Engineer: The target is a DUF4783 domain-containing protein from Marinifilaceae, or possibly one domain of it: MYFSHSICVKVYDIKLKIIHMRFIKYIFAGMFFLLVCSSSAISQNQDDLPRELITAFKQGNSISLSNFFGERIQLTIQDKEAIYSKSQATQIMAKFFREFPPTGFSKKHVGGKPDARYVIGSLTTTKGSFRVNLYLKNDTGKFVVHQLRIEKN

The starting binder is a nanobody: EVQLVESGGRLVRTGGSLRLSCAASGYISRFSVLGWFRQAPGKEREVVAAIKLNDGITWYADSVKGRFTISRDNAKNTVYLQMNSLKPEDTAVYYCARVMVFNDDDGTHFPADYWGQGTQVTVSS

Modelled complex:
């Protein structure tokens, strides 16, 4: 009697899980299709800038960001400006991201010439928001950040 | 948030002088770059002069070198354009703007993210 009731409940529970897994498959398939379509459309119209640069700001990843630094970069953060080496700028950005952990980054404006681009963005952090200005030049097929400015909104 | 207000535009004769003022309000970092731009009727807006507020380093368009002087008064949060030896070709609406990039070596592009409303300068023959 005990075992018969328990087996019936388990079979019923297994059928519910199978139905649930089929429903989840349709949800995931629909979500995957939407993500692919959205990514393709957005990427085609705004691909003047490397996506990895924007992601580095969103994630607070100074190592990924440093892949866009040349040997010398003008870096302005709040009340300090100088020309730094790649190594120095990477350390300064790591310190900034530790003090101000990012929660988001959005582009406000992208412009300039084909070989010299500028970006105005908003970096949101746990301790406030910042205006980010980037100036990039195309150096033989690669965009390199020449100037990076971060100022409090 | 940042507001730039130009003043001092008027009618002057060829060979005359005029000083424009740009008063900034709201937050402006001492590392900001301010510039004067102009737009003549039917022409694109062009950069005239720029200045870094922290160290006073300047840039001038070739068409105004030796005639125009940009200066700053950081205590008043104000930038000036002294215009001497004015020519009819200097007739334009003059704009103050905050410049995002200051690169004397490129000399070709000064993107700006805040603009004033403009002040009319007219140079009569």
């Amino acid at each position: 009697m005990y075992f018969s009731h328990s087996i019936c409940v388990k079979v019923y529970d297994i059928k519910l899980k199978i139905i649930h897994m089929r429903f989840i498959k349709y949800i995931f398939a629909g979500m995957f299709f939407l993500l692919v379509c959205s990514s393709s459309a957005i990427s085609q119209n705004q691909d003047d800038l490397p996506r990895e640069l924007i992601t580095a700001f969103k994630q607070g990843n100074s190592i990924s960001l440093s892949n866009f630094f040349g040997e010398r970069i003008q870096l302005t953060i709040q009340d300090k400006e100088a020309i730094y080496s790649k190594s120095q700028a990477t350390q300064i950005m790591a310190k900034f991201f530790r003090e101000f952990p990012p929660t988001g980054f959005s582009k406000k404006h992208v412009g300039g010439k084909p070989d010299a681009r500028y970006v105005i963005g908003s970096l949101t952090t746990t301790k406030g928001s910042f205006r980010v200005n980037l100036y990039l030049k195309n150096d033989t097929g690669k965009f390199v950040v020449h100037q990076l400015r971060i100022e409090k909104n | 948030e940042v507001q730039l207000v130009e003043s001092g535009g008027r009618l002057v004769r060829t060979g005359g002088s005029l000083r424009l003022s740009c008063a900034a309000s709201g937050y402006i970092s001492r590392f900001s770059v301010l510039g004067w731009f102009r737009q003549a009727p039917g022409k694109e807006r062009e950069v005239v002069a720029a200045i870094k507020l922290n160290d006073g380093i300047t840039w001038y368009a070739d068409s105004v070198k030796g005639r125009f002087t940009i200066s700053r008064d950081n205590a008043k949060n104000t930038v000036y354009l002294q215009m001497n030896s004015l020519k009819p070709e200097d007739t334009a609406v003059y704009y103050c703007a905050r410049v995002m990039v200051f690169n004397d070596d490129d000399g070709t592009h000064f993107p700006a993210d805040y603009w004033g409303q403009g002040t009319q300068v007219t140079v009569s023959s």

What is the site like?

Analyst: It is mostly strands, where the target's Y118, I120 and Y135 lie among charged residues such as R131, R149 and E151. Numbering runs sequentially along each chain, without an antibody scheme. All structures and binding outcomes here are computed rather than measured.

Engineer: If you try S32A, F102Y and N103E in the binder, what do you anticipate?

Analyst: A predicted improvement, so this mutant becomes the baseline. In CDR3, F102 only grazes target Q147, whereas Y102 rests against target Y118 and Y135. Position 103 goes from glancing contacts to a backbone hydrogen bond with that same Y135, while A32 gives up a faint touch on target R149. The binder shifts, bringing its Y27 and S29 onto target K152 and E151.

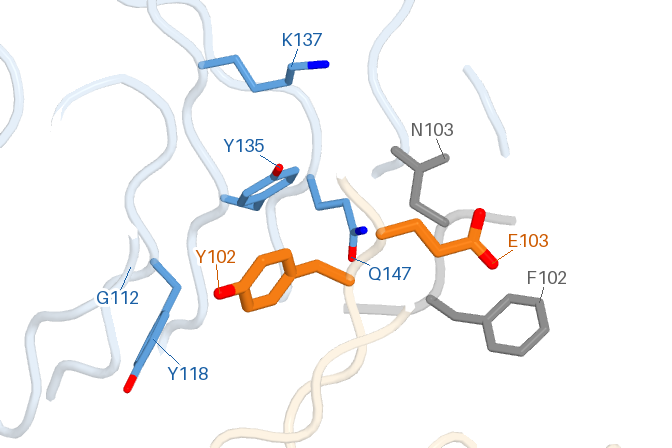
F102Y and N103E near target Y118, Y135 and Q147, with old side chains gray, new ones orange and target residues blue. These views use one predicted model apiece and draw its polar contacts as dashes; the text goes by what most predictions agree on, which may be fewer bonds.

Engineer: What consequence do F31L, R98L and Y102L have?

Analyst: Predicted binding becomes far weaker, with no reliable pose. In the baseline, CDR1's F31 lies against target T76, D79, K80 and E81, and R98 against target R131. Leucines may cover less surface than the two lost rings, though no swap is isolated.

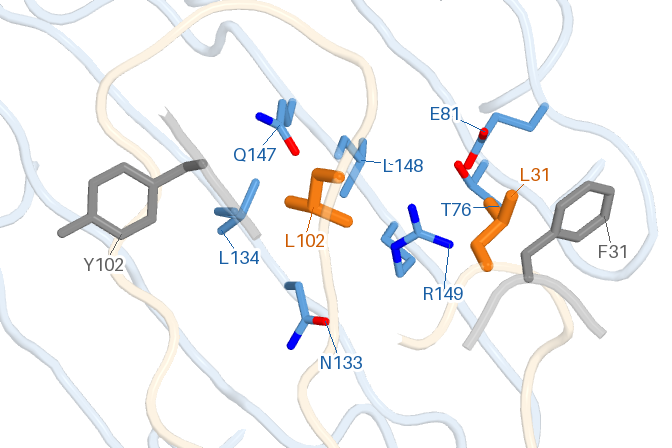
F31L and Y102L laid onto the earlier pose, near target T76, E81 and Q147.

Engineer: Predict the effect of D55T and P111A on target engagement.

Analyst: Probably no change, so the baseline stays. Position 55 in CDR2 makes no lasting contact either way, and A111 meets target Y118 as proline does. A few contacts from binder Y27 and M100 disappear without evident cost.

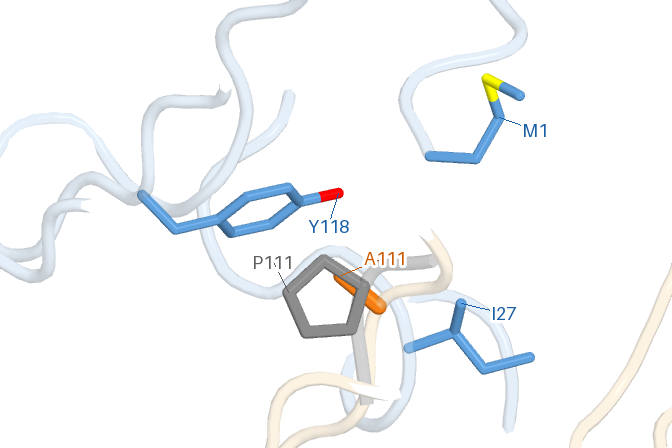
P111A near target Y118, with the old binder laid onto the new pose.

Engineer: What would you anticipate from D55T with R98Y?

Analyst: A predicted decline. Tyrosine removes a positive charge beside the target's positive R131, which might seem helpful, but no dependable pose emerges. The contacts don't explain this result.

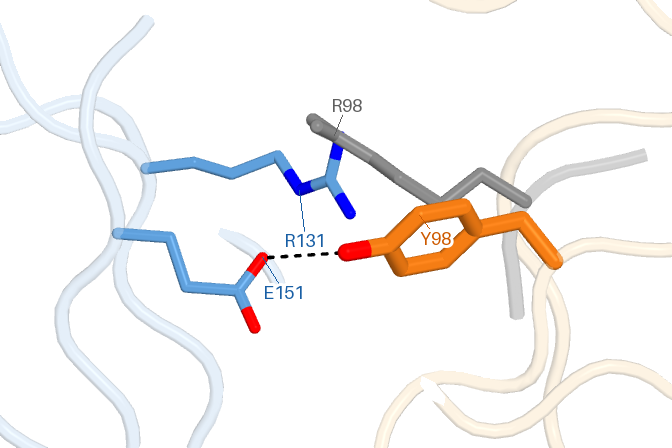
R98Y near target R131 and E151.

Engineer: What do Y102F and E103N do to binding?

Analyst: It is predicted to weaken. F102 leaves the target's two tyrosines, and N103 loses the backbone hydrogen bond to target Y135. A new salt bridge from binder D105 to target K137 apparently cannot compensate. Because A32 remains, this reversal shows that Y102 and E103 matter as a pair, without separating them.

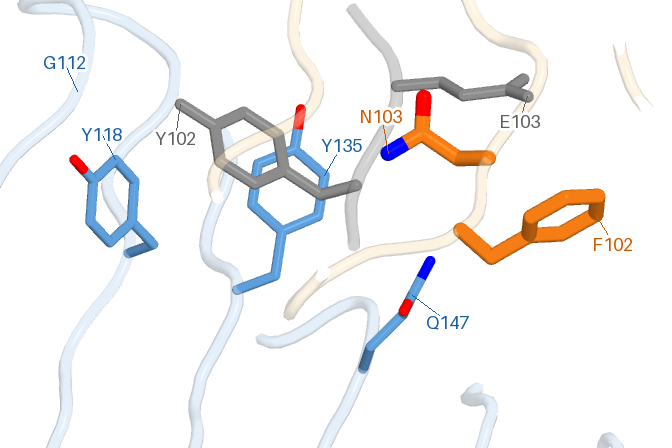
Y102F and E103N near target Y118 and Y135.

Engineer: Predict engagement with V99I, Y102P and D104E.

Analyst: Probably far weaker, and the binder has no clear placement. V99 and D104 only brush the target in the baseline. Proline removes the aromatic ring at 102 and constrains the backbone beside E103's hydrogen bond, making it a plausible but unproven cause.

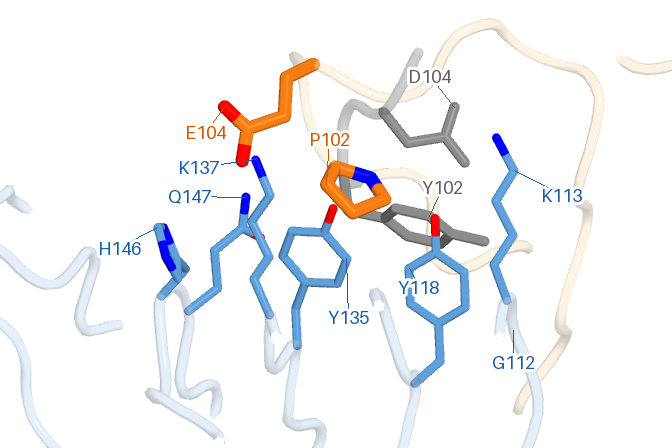
Y102P and D104E near target K113, Y118 and Y135.

Engineer: Suppose you try S29F, P111L and D113E?

Analyst: Essentially no predicted change, so none is kept. In a different pose, F29 adds target T76 and R149 to serine's contact with E151, and L111 still meets target Y118. The longer E113 keeps the salt bridge to target R131 and reaches its R149 and N133, but leaves its I120. Extra contacts need not mean a better design.

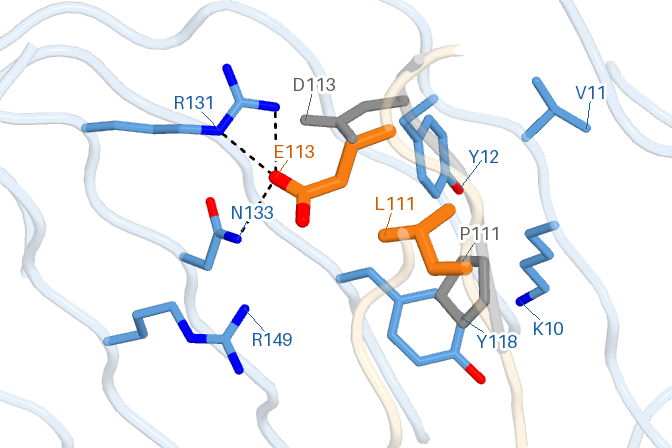
D113E and P111L near target Y118, R131 and R149, with the old binder laid onto the new pose.

Engineer: What consequence do Y27L, R30Y and Y114F have?

Analyst: Modelled binding becomes far weaker, without a trustworthy pose. The baseline's Y27 leans on target K152, and its R30 hydrogen-bonds to the backbone of target D79. Y114 has no steady partner, so suspicion falls more on the two CDR1 swaps.

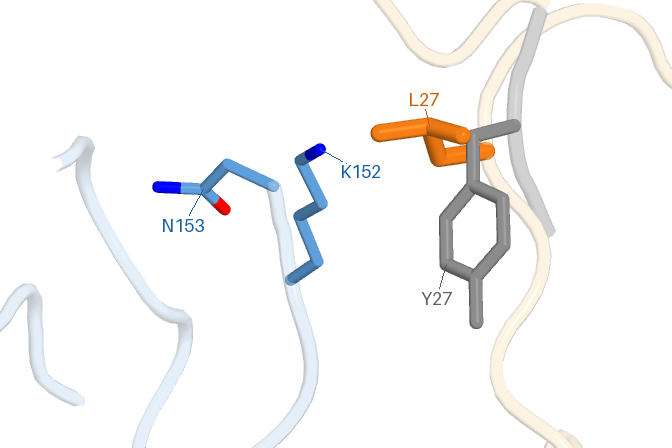
Y27L laid onto the earlier pose, near target K152 and N153.

Engineer: Predict how F31Y, D104Y and P111D affect engagement.

Analyst: Probably a large loss, with the pose unresolved. The added hydroxyl may not fit where F31 sits, and aspartate would put a charge against the ring of target Y118. Y104 also adds bulk at a light contact. Any of these could contribute.

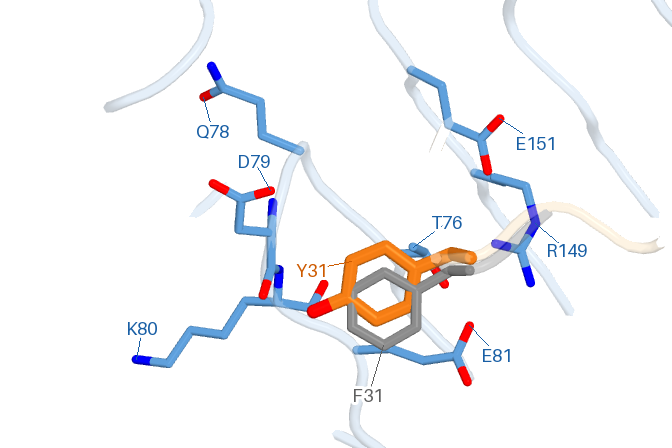
F31Y laid onto the earlier pose, near target T76, D79, K80 and E81.

Engineer: What do you anticipate for F31N with P111F?

Analyst: A computed decline. N31 trades the ring's broad packing for a hydrogen bond to the backbone of target D79, while binder R30 loses its own bond there. Binder Y27 and S29 also move toward that aspartate. F111 still touches target Y118, so the rearranged CDR1 seems the likelier cause.

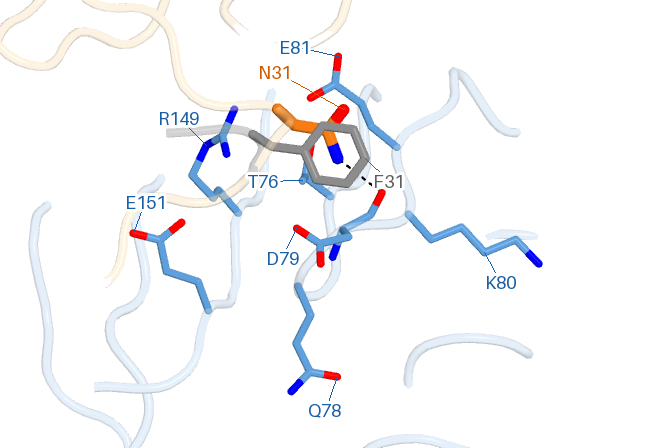
F31N near target T76, D79, K80 and E81.

Engineer: What happens to binding with V99W, M100R and D104L?

Analyst: It is expected to become far weaker, and no convincing pose appears. M100 nestles against target Y118, N133, L134 and Y135, a largely uncharged patch that may suit arginine poorly. Bulky W99 or the lost charge at 104 could also matter.

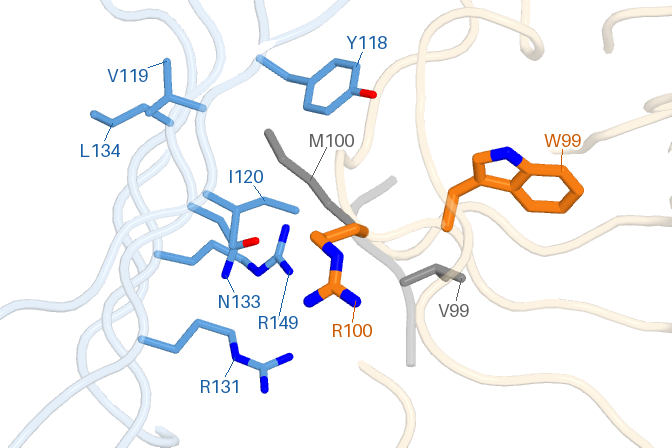
M100R and V99W near target Y118, R131 and N133.

Engineer: Predict the consequence of R98Y with P111A.

Analyst: Probably far stronger engagement, making this the new baseline. Y98 hydrogen-bonds to target E151 and ends the like-charge pairing with target R131, against which binder Y114 now settles. A111 keeps touching target Y118. Charge relief alone cannot explain it: alongside D55T, R98Y fares worse and P111A changes little, so the benefit seems to depend on the combination.

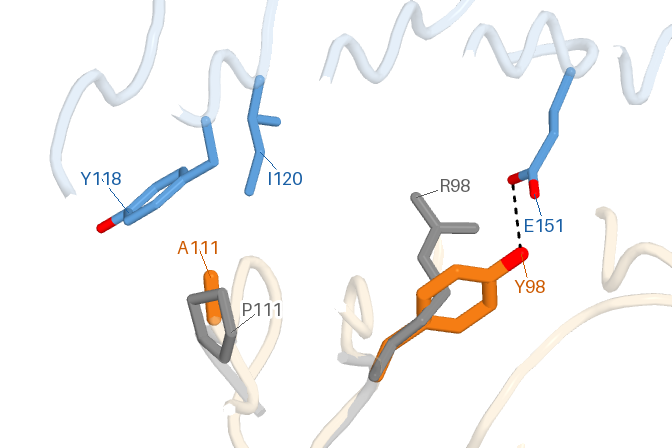
R98Y and P111A near target Y118, I120 and E151, with the old binder laid onto the new pose.

Engineer: If you try Y27Q, F31R and A111Y, what do you expect?

Analyst: A large predicted decline, with no credible pose. CDR1 loses the rings that lie against target K152 and the patch around target T76, while position 111 grows much larger beside target Y118. Their effects cannot be separated.

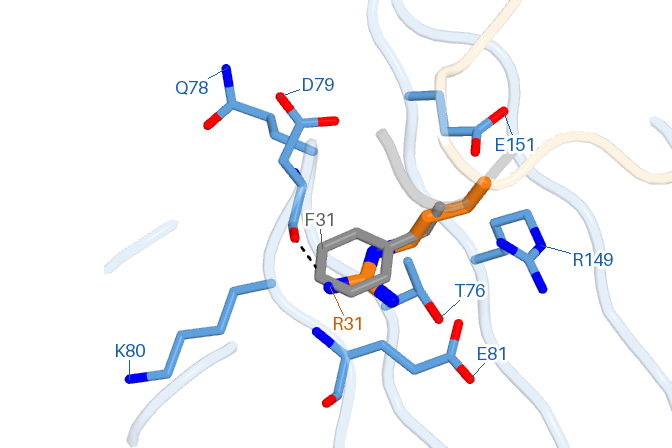
F31R near target T76, E81 and R149.

Engineer: What consequence do D104E and T108V have?

Analyst: Predicted binding becomes far weaker. Where D104 only skims target K113, E104 forms a salt bridge. However, binder D106 loses its bridge to that lysine, and binder E103 its backbone bond to target Y135. Position 108 has no steady contact either way, so the longer acid may be pulling the loop out of place.

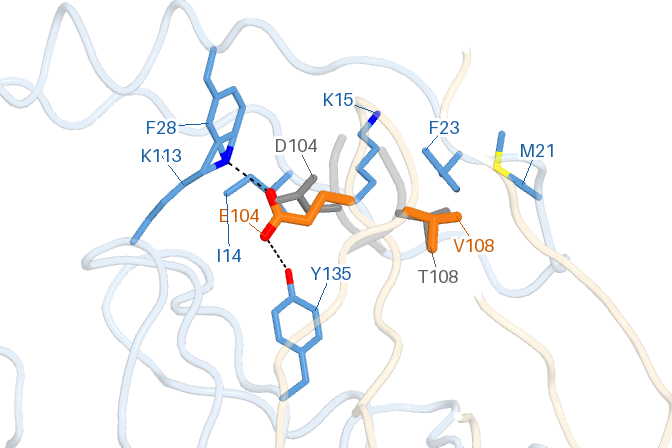
D104E and T108V with target K113 and Y135, the old binder laid onto the new pose.

Engineer: Predict engagement for Y27N with T108V.

Analyst: Probably stronger, and both swaps are kept. N27 preserves tyrosine's contact with target K152, hydrogen-bonds to the backbone of target N153, and uses its own backbone to bond with target R131. Binder D113 loses its salt bridge to that arginine. V108 still has no steady partner, so N27 is the likelier contributor, though it is not tested alone.

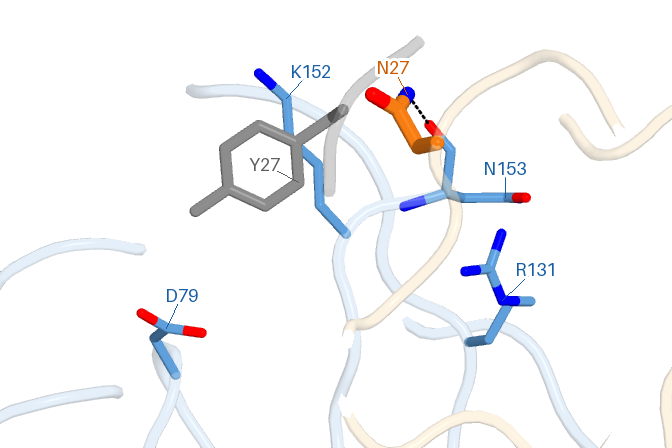
Y27N near target R131, K152 and N153.

Engineer: Which design comes out best overall?

Analyst: The one carrying Y27N, S32A, R98Y, F102Y, N103E, T108V and P111A, with a confidently modelled interface and far better predicted binding than the start: EVQLVESGGRLVRTGGSLRLSCAASGNISRFAVLGWFRQAPGKEREVVAAIKLNDGITWYADSVKGRFTISRDNAKNTVYLQMNSLKPEDTAVYYCAYVMVYEDDDGVHFAADYWGQGTQVTVSS

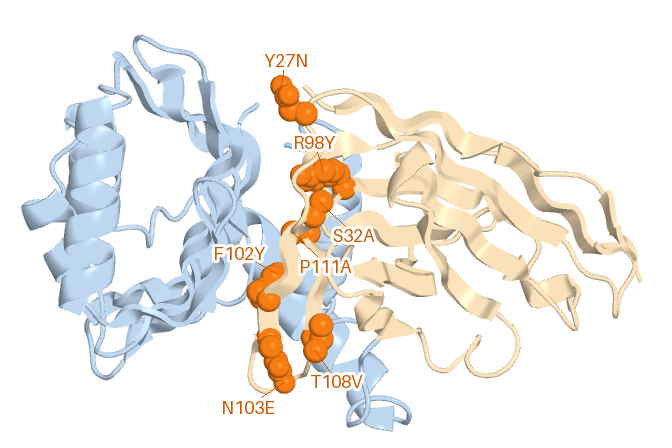
The final complex, target pale blue and binder pale orange, with side chains that differ from the start as orange spheres.

Engineer: What does this target want from a binder?

Analyst: In CDR1, the predictions favor phenylalanine at 31 against target T76 and D79 through E81, supported by hydrogen bonds from binder N27, S29 and R30. In CDR3, they favor nonpolar M100 and aromatic Y102 over target Y118 and Y135, with E103's backbone bonded to the latter. They also favor tyrosine at 98, bonding to target R131 and E151, paired with a small alanine at 111, and short acids at 104 and 106 beside target K113.

Mutants that replace F31 or Y102, put a charge at 100 or enlarge D104 all fare worse in the predictions, so those changes look best avoided, although each comes bundled with other swaps.